Engineer: Our target is a DUF2958 domain-containing protein from the Rhizobium/Agrobacterium group, and the starting design is a 94-residue minibinder.

Target sequence: MDKRKRAQRIQLISPESDVPCLQNGRKARLRTEDKQMLLTRELANQLRRNSDNSETAQHDHKPVVKFFTPDANATWLFSELASDGDTLFGLCDLGHGYPELGYASLAEISTLRGRLGLLVERDHHFTADKPLSAYADAARSRSRIVA

Starting design: SPEARRLARRLAEVAAEVAREHGFIVLSFSAPPRGDDPRRRLARIRARGPRPDGEPSLLQVGAPSFEYDLDEESSDEIVERAREIVREAFEAAL

In silico complex, binder last:
């Protein structure tokens, strides 16, 4: 009965810098801007610093960014970005009632589309007020991220 | 623990690599503790991918899972076992 488990048909398109918007708007330049839409340089730097700090000691960072699907039920709160520039760590809620701490790919998330064909967005109004573990505890109690 | 986090990150990378080779997308990888022992883990991979007829799938294709114990196996052994489990799961889903 979980119709929200359905994954949107998505294919990662390699980044390019030409002017492809005259065709369909899915060219590499747009995917580069999708990374900018999801992460700014400043946000990526913060996520990287959190990851570096976690390599030497256990830390419970505040989430830095919230991503969500505008036409589906997925939400992510990320606190760390690995040195590969792609592997994010945080609280992942795919809309199935089972939010979990885990890993996801920035590149793969940036290509996901919901039922209306809309891409994942960053919540520009999100500011964390507690550590990631507290968000995870609340989400487990509610079967969804509350942020 | 940093050790557990580093291994979970390696496993997530392996799962994504194998999924991509088979036309799947990993939606999330998690490895919560199993029971009271933070060194025993239950890895879960939630993925979607193409149907056998090439139609994109809107349903989660599979959720392969496996347990591992940081005290019982080396990280390399866990990674290689995970690679095979994930590969077999994606191949069966095709």
């Amino acid at each position: 009965m979980d119709k929200r488990k359905r994954a949107q048909r998505i294919q990662l398109i390699s980044p390019e810098s030409d002017v492809p918007c005259l065709q369909n708007g899915r060219k590499a330049r747009l995917r580069t801007e999708d990374k900018q839409m999801l992460l700014t340089r400043e946000l990526a730097n913060q996520l990287r610093r959190n990851s570096d700090n976690s390599e030497t000691a256990q830390h419970d960072h505040k989430p830095v960014v919230k991503f969500f699907t505008p036409d589906a039920n997925a939400t992510w709160l990320f606190s760390e970005l690995a040195s590969d520039g792609d592997t994010l760590f945080g609280l992942c809620d795919l809309g199935h009632g089972y939010p979990e701490l885990g890993y996801a790919s920035l590149a793969e998330i940036s290509t996901l589309r919901g039922r209306l064909g809309l891409l994942v967005e960053r919540d520009h109004h999100f500011t964390a007020d507690k550590p990631l573990s507290a968000y995870a505890d609340a989400a487990r109690s509610r079967s969804r991220i509350v942020a | 623990s940093p050790e557990a986090r580093r291994l979970a990150r390696r496993l997530a990378e392996v799962a994504a690599e194998v999924a991509r080779e088979h036309g799947f997308i990993v939606l999330s990888f998690s490895a919560p503790p199993r029971g009271d022992d933070p060194r025993r883990r239950l890895a879960r991979i939630r993925a979607r991918g193409p149907r056998p007829d090439g139609e994109p799938s809107l349903l989660q294709v599979g959720a392969p899972s496996f347990e591992y114990d940081l005290d019982e196996e080396s990280s390399d052994e866990i990674v290689e076992r995970a690679r095979e489990i994930v590969r077999e799961a994606f191949e069966a889903a095709l």

How does the binder sit?

Analyst: Every structure and outcome here is computed, not measured. The binder's first helix lays A8, R9 and A12 against target Y103, while its R5 hydrogen-bonds to that tyrosine, packs on target F89 and forms a salt bridge with target E80. Along the binder's first strand, F29 makes a backbone-to-backbone hydrogen bond with target Y103. On the same strand, L27 rests on target L94 and L112, S28 on target C92, and S30 hydrogen-bonds to target E100. From the second strand, binder R44 pairs with that glutamate too.

Engineer: Taking the start as the baseline, what does R6Q+S57Y do to the binder?

Analyst: Predicted affinity falls. Binder R6, in the first helix, only grazes target E55 in the baseline, and loop residue S57 has no stable partner. The mutant has no reliable pose, and such light contacts do not tell us which mutation is responsible.

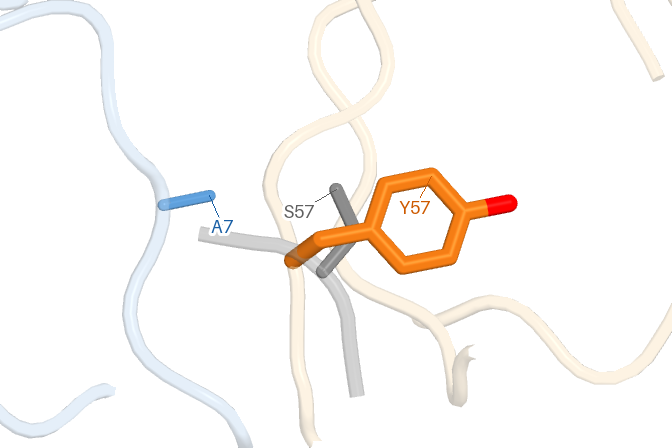
S57Y overlaid on the baseline pose near target A7, with the old side chain gray, the new one orange and target residues blue. These views use one predicted model apiece and draw its polar contacts as dashes; a bond that most other predictions lack is treated as absent in the text.

Engineer: What about F29D+R48N?

Analyst: Predicted affinity falls sharply, and no dependable pose emerges. In the baseline, binder F29 pairs its backbone with target Y103, while R48, on the second strand, brushes target I10 and L112. Aspartate favors strands less than phenylalanine does and is costly to bury, so it may disrupt the pairing, though R48N could contribute.

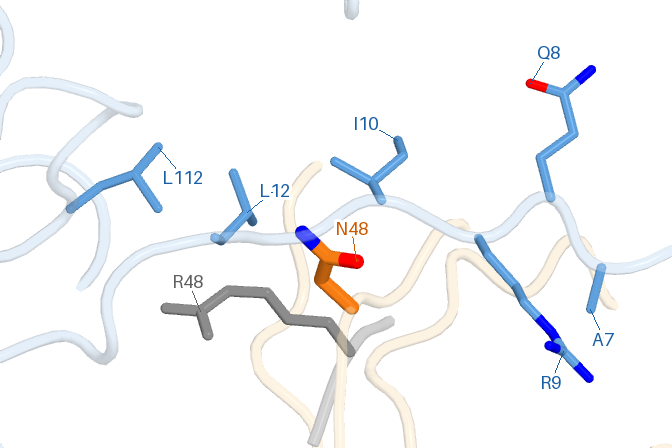
R48N with target residues including R9, I10 and L112.

Engineer: How does P52E+G54R fare?

Analyst: It brings a large rise in predicted affinity and becomes the baseline. Neither loop position has a steady target contact beforehand, and afterward binder R54 merely skims target R115. The pose shifts, however: binder F29 now packs on target Y103, and binder R48 hydrogen-bonds to the backbone of target R113. Replacing a proline and a glycine may reshape the loop and help the binder seat itself.

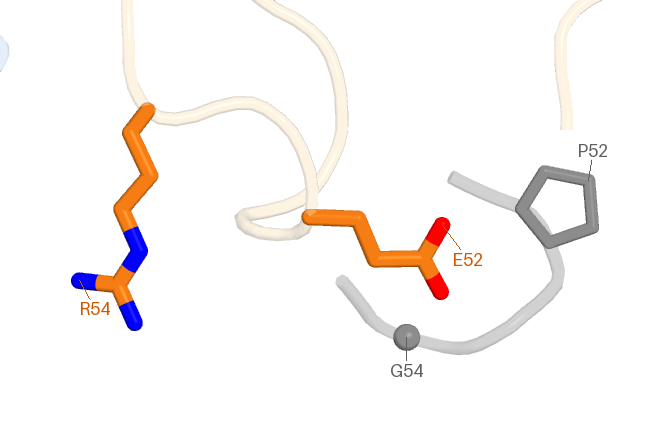
P52E+G54R, with the old binder overlaid on the new pose and no target residue close enough to draw.

Engineer: And S30D?

Analyst: Predicted affinity falls steeply. Binder S30 packs against target E100 and hydrogen-bonds to it, whereas the aspartate version finds no convincing pose. The likely problem is that a small hydrogen-bond donor gives way to a negative charge beside another negative charge.

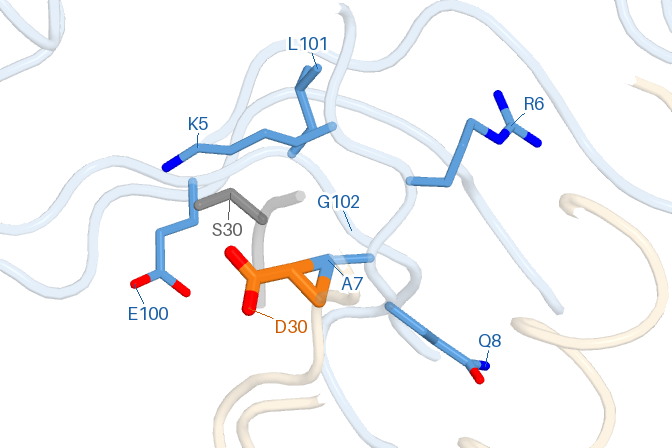
S30D with target residues including E100, L101 and G102.

Engineer: What comes of S28L+A93L?

Analyst: Predicted affinity rises, so both mutations join the baseline. Binder S28 packs only on target C92, but leucine also reaches target E100 and G102, while binder S30 stops packing on that glutamate. The larger nonpolar side chain plausibly covers this part of the target's sheet better. Binder position 93, in the second helix, has no steady target contact either way, though an indirect contribution remains possible.

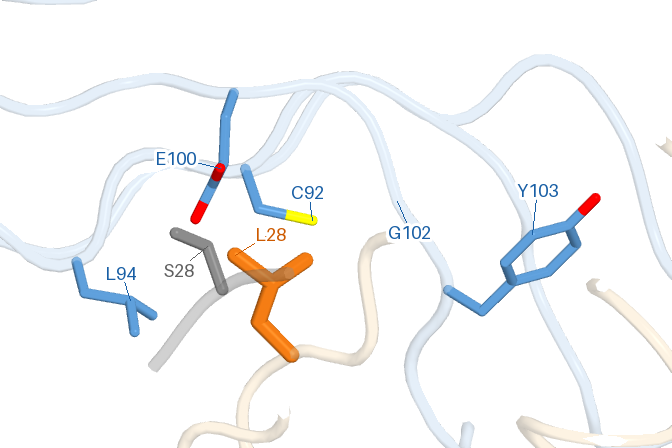
S28L with target C92, L94, E100, G102 and Y103.

Engineer: Does S1Q+R5V make a difference?

Analyst: Predicted affinity holds about level, so the baseline stays. Binder position 1 loses a faint touch on target Q58. Valine at 5 gives up arginine's contacts with target E80 and F89 and only grazes target Y103, and binder P2 and R6 lose contacts as well. In the shifted pose, though, binder R9 takes over the salt bridge to target E80 and hydrogen-bonds to target S51, which may compensate.

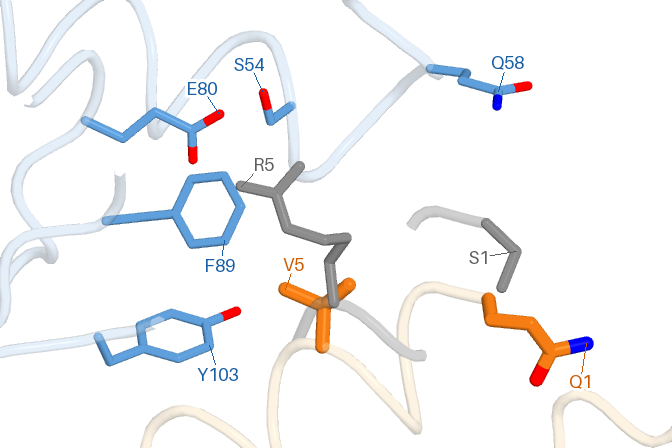
S1Q+R5V with target S54, Q58, E80, F89 and Y103.

Engineer: Where does S30I leave us?

Analyst: With a fall in predicted affinity. Isoleucine packs on target E100 but cannot make serine's hydrogen bond. The binder moves, and its L58 gains target L94 and H96, but its R5 hydrogen bond and F29 packing with target Y103 disappear, as does its L28 packing on target E100. Together with S30D, this suggests a site suited to a small, neutral, polar side chain.

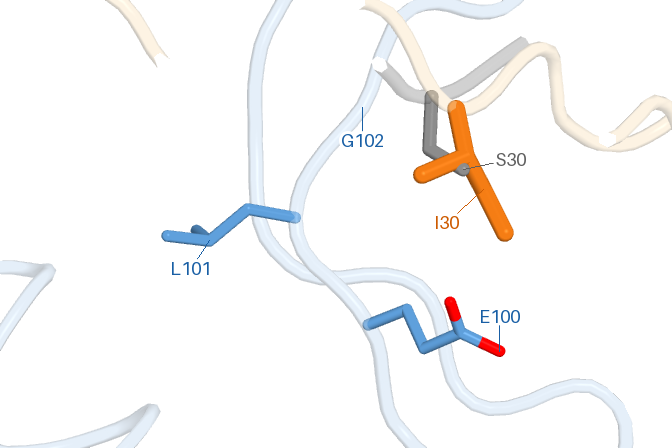
S30I with target E100, L101 and G102.

Engineer: What happens with L28K+R51M?

Analyst: Predicted affinity falls a long way. Binder K28 still packs on target C92 and E100, exchanges target G102 for L94, and even forms a salt bridge with target E100. Loop position 51 has no steady partner in either form, and the pose shift costs binder R6 its salt bridge to target E55. Burying lysine's charge may cost more than its pairing returns, but the two mutations are not separated.

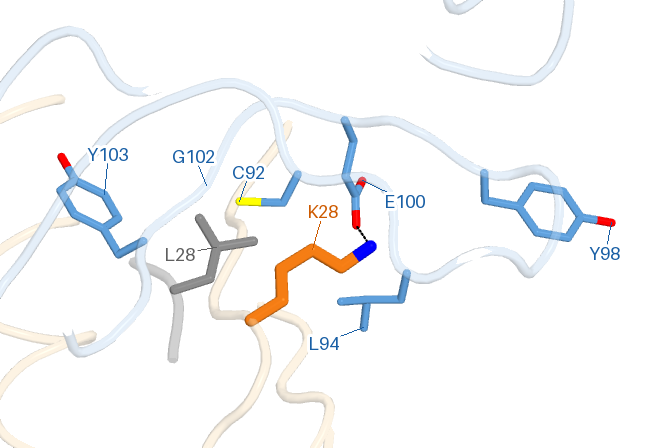
L28K with target residues including C92, L94, E100 and G102.

Engineer: And F24K+L58R?

Analyst: There is little change in predicted affinity, and the baseline is kept. Both are loop positions: 24 has no stable target contact before or after, and 58 stops packing on target L112. As the binder shifts, its R6 loses the salt bridge to target E55, its R51 gains one to target E108, and its P2 and S30 add packing. These exchanges may cancel out.

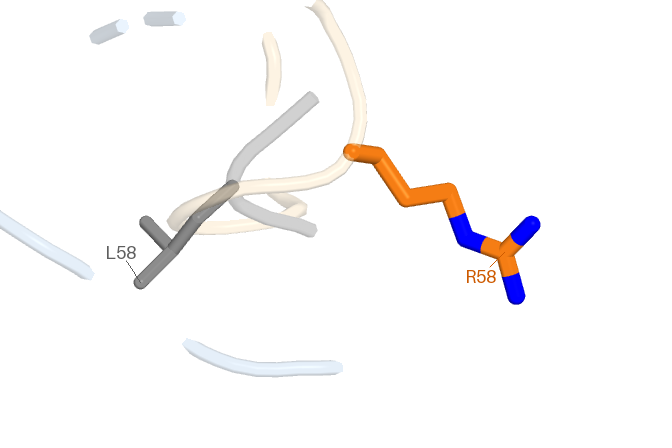
L58R, with the old binder overlaid on the new pose and no target residue within drawing range.

Engineer: What does F29M do?

Analyst: It causes a large fall in predicted affinity. Methionine keeps the backbone hydrogen bond to target Y103 but loses the packing against it, and in the shifted pose binder R5 also loses a hydrogen bond to that tyrosine. A flexible nonpolar chain seems a poor substitute for the flat phenyl ring.

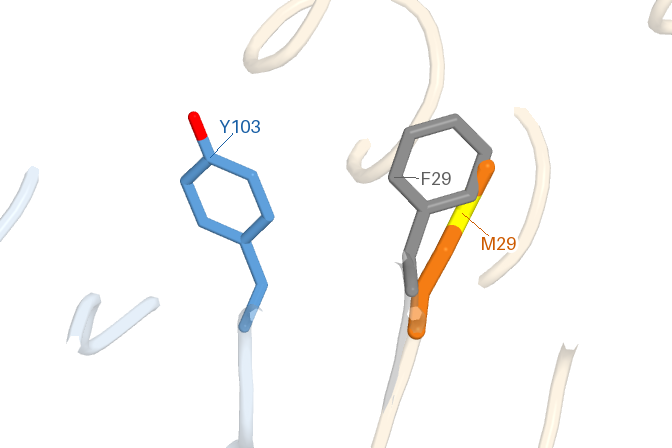
F29M with target Y103, the old binder overlaid on the new pose.

Engineer: How about F24W?

Analyst: Predicted affinity is essentially unchanged, so we keep the baseline. Neither ring at this binder loop position holds a steady target contact, although binder S30 regains packing on target E100. With the lysine design also level, position 24 looks tolerant.

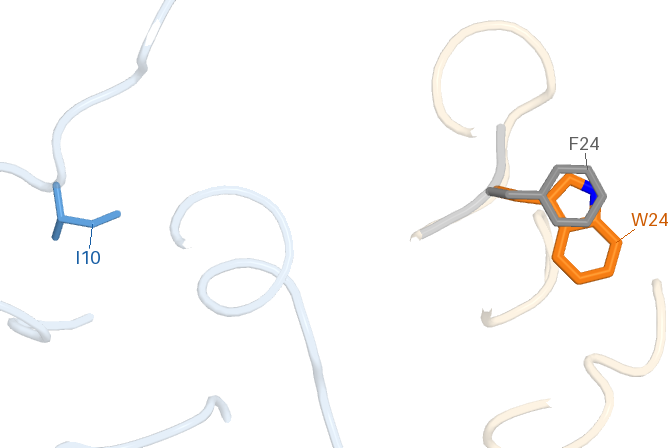
F24W with target I10.

Engineer: What is the result of L27K+P56G?

Analyst: Predicted affinity falls heavily, with no trustworthy pose. In the baseline, binder L27 lies against target L94 and L112, and loop residue P56 against target R115. A charge on that leucine patch is a plausible cause, though glycine could also loosen the loop.

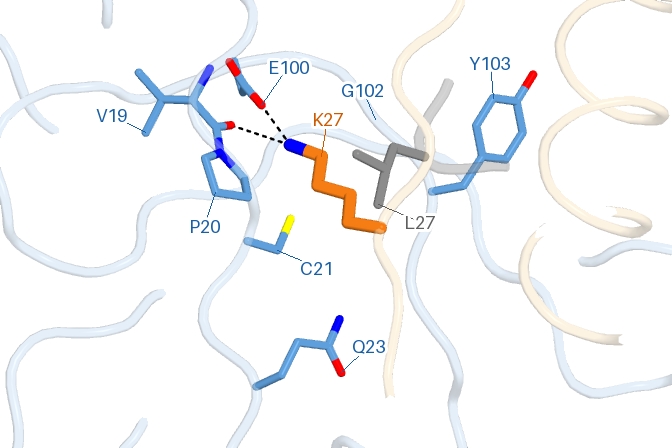
L27K with target residues including E100, G102 and Y103.

Engineer: And R6F+D53Y?

Analyst: Predicted affinity stays about the same, and the baseline stands. Binder position 6 loses its salt bridge, hydrogen bond and packing with target E55, and binder P2 slips off target A57. Loop position 53 has no lasting contact with either side chain. The arginine's hold on target E55 therefore appears dispensable here.

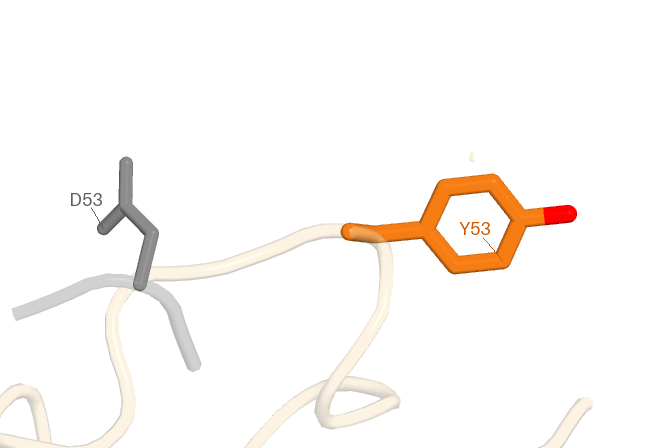
D53Y, with the old binder overlaid on the new pose and no target residue near enough to show.

Engineer: What about E52P+P56G, which restores the proline at 52?

Analyst: Predicted affinity hardly moves, and neither mutation is kept. Binder position 52 still has no steady partner, position 56 leaves target R115, and the first helix sheds some contacts with target E55, A57 and Y103. Tolerance of this pair points toward G54R in the earlier loop gain and L27K in the L27K+P56G loss, although neither is tested alone.

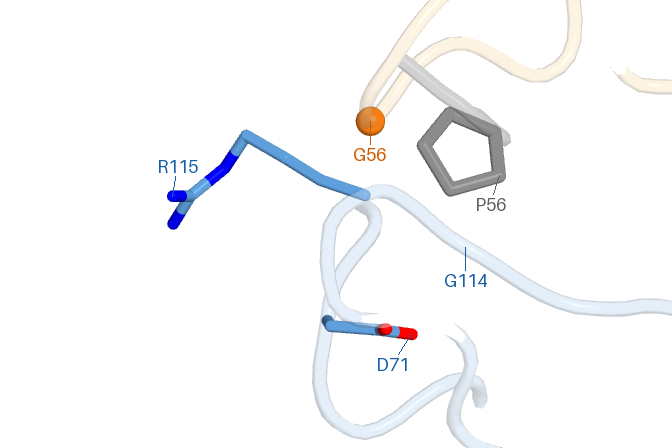
P56G with target D71, G114 and R115, the old binder overlaid on the new pose.

Engineer: How does A63E turn out?

Analyst: Predicted affinity rises, making this the baseline. Neither alanine nor glutamate at this loop position has a steady target contact. The pose shifts so that binder P2 packs on target T56 and binder S30 on target E100, while binder R6 loses its salt bridge to target E55. Those same changes accompany the level F24K+L58R design, so they do not explain the gain.

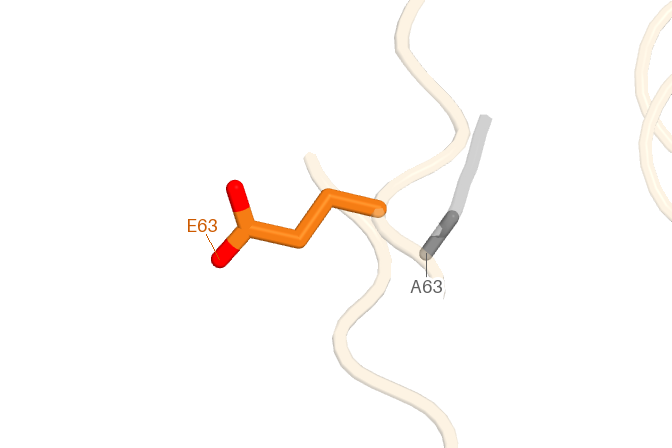
A63E, with no target residue close enough to draw.

Engineer: What follows from E17L+L27P?

Analyst: A fall in predicted affinity. Binder position 17, in the first helix, has no steady target contact in either form. Proline at 27 keeps target L94 and gains a backbone hydrogen bond to target W76, but loses target L112, which binder I25 picks up. Like the lysine design, this suggests that leucine suits the nonpolar patch better, though E17L may play a part.

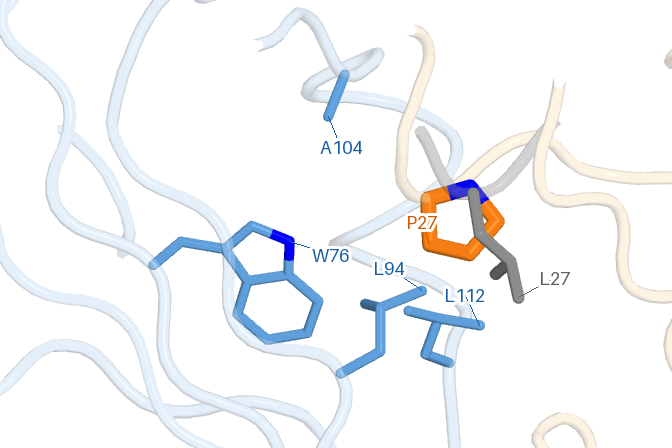
L27P with target W76, L94, A104 and L112.

Engineer: And F29Y?

Analyst: Predicted affinity falls sharply. Tyrosine keeps both the backbone hydrogen bond and the packing with target Y103, and the only loss is binder P2 packing on target T56. The contacts do not account for so large an effect. The added hydroxyl may be hard to accommodate, since neither an aromatic ring nor nonpolar character alone seems enough here.

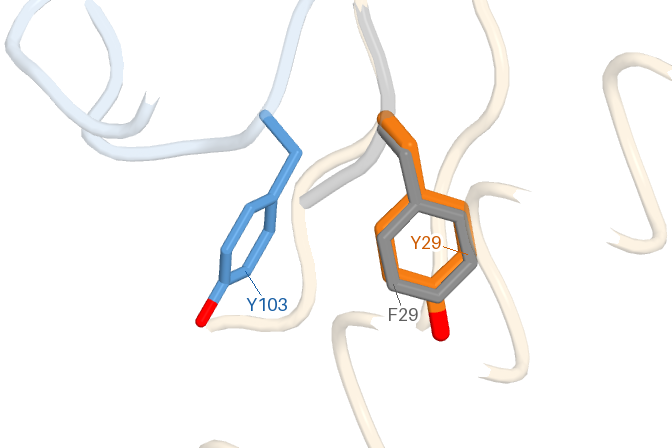
F29Y with target Y103.

Engineer: Which design is best overall?

Analyst: The one carrying S28L+P52E+G54R+A63E+A93L, which has a confidently modelled interface and far higher predicted affinity than the start.

Final design: SPEARRLARRLAEVAAEVAREHGFIVLLFSAPPRGDDPRRRLARIRARGPREDREPSLLQVGEPSFEYDLDEESSDEIVERAREIVREAFEALL

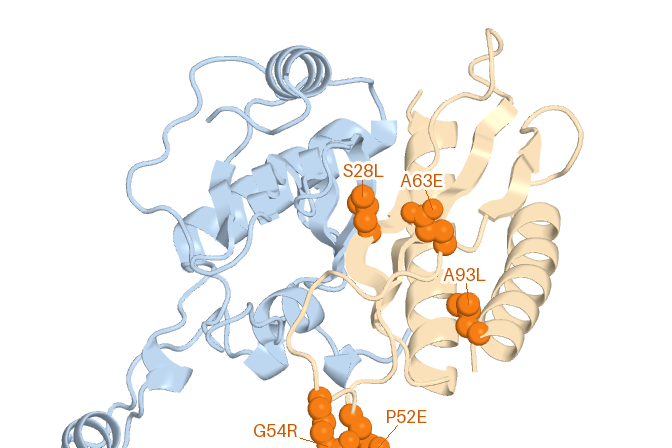
The whole final complex, with the target pale blue, the binder pale orange and side chains that differ from the start as orange spheres.

Engineer: So what does this target want from a binder?

Analyst: The predictions favor a well-fitted strand at binder positions 27 to 30. That means leucine at 27 against target L94 and L112, leucine at 28 over target C92, E100 and G102, phenylalanine at 29 against target Y103, and serine at 30 to hydrogen-bond with target E100. Binder R44 and R46 also pair with that glutamate in the final model, though neither is varied.

The first helix covers target Y103, but its arginines at 5 and 6 each appear replaceable. Loop changes can help with little direct contact, as in the designs introducing R54 and E63. The predictions argue against charged residues along that strand segment, proline at 27, isoleucine at 30, and even close substitutes for phenylalanine at 29.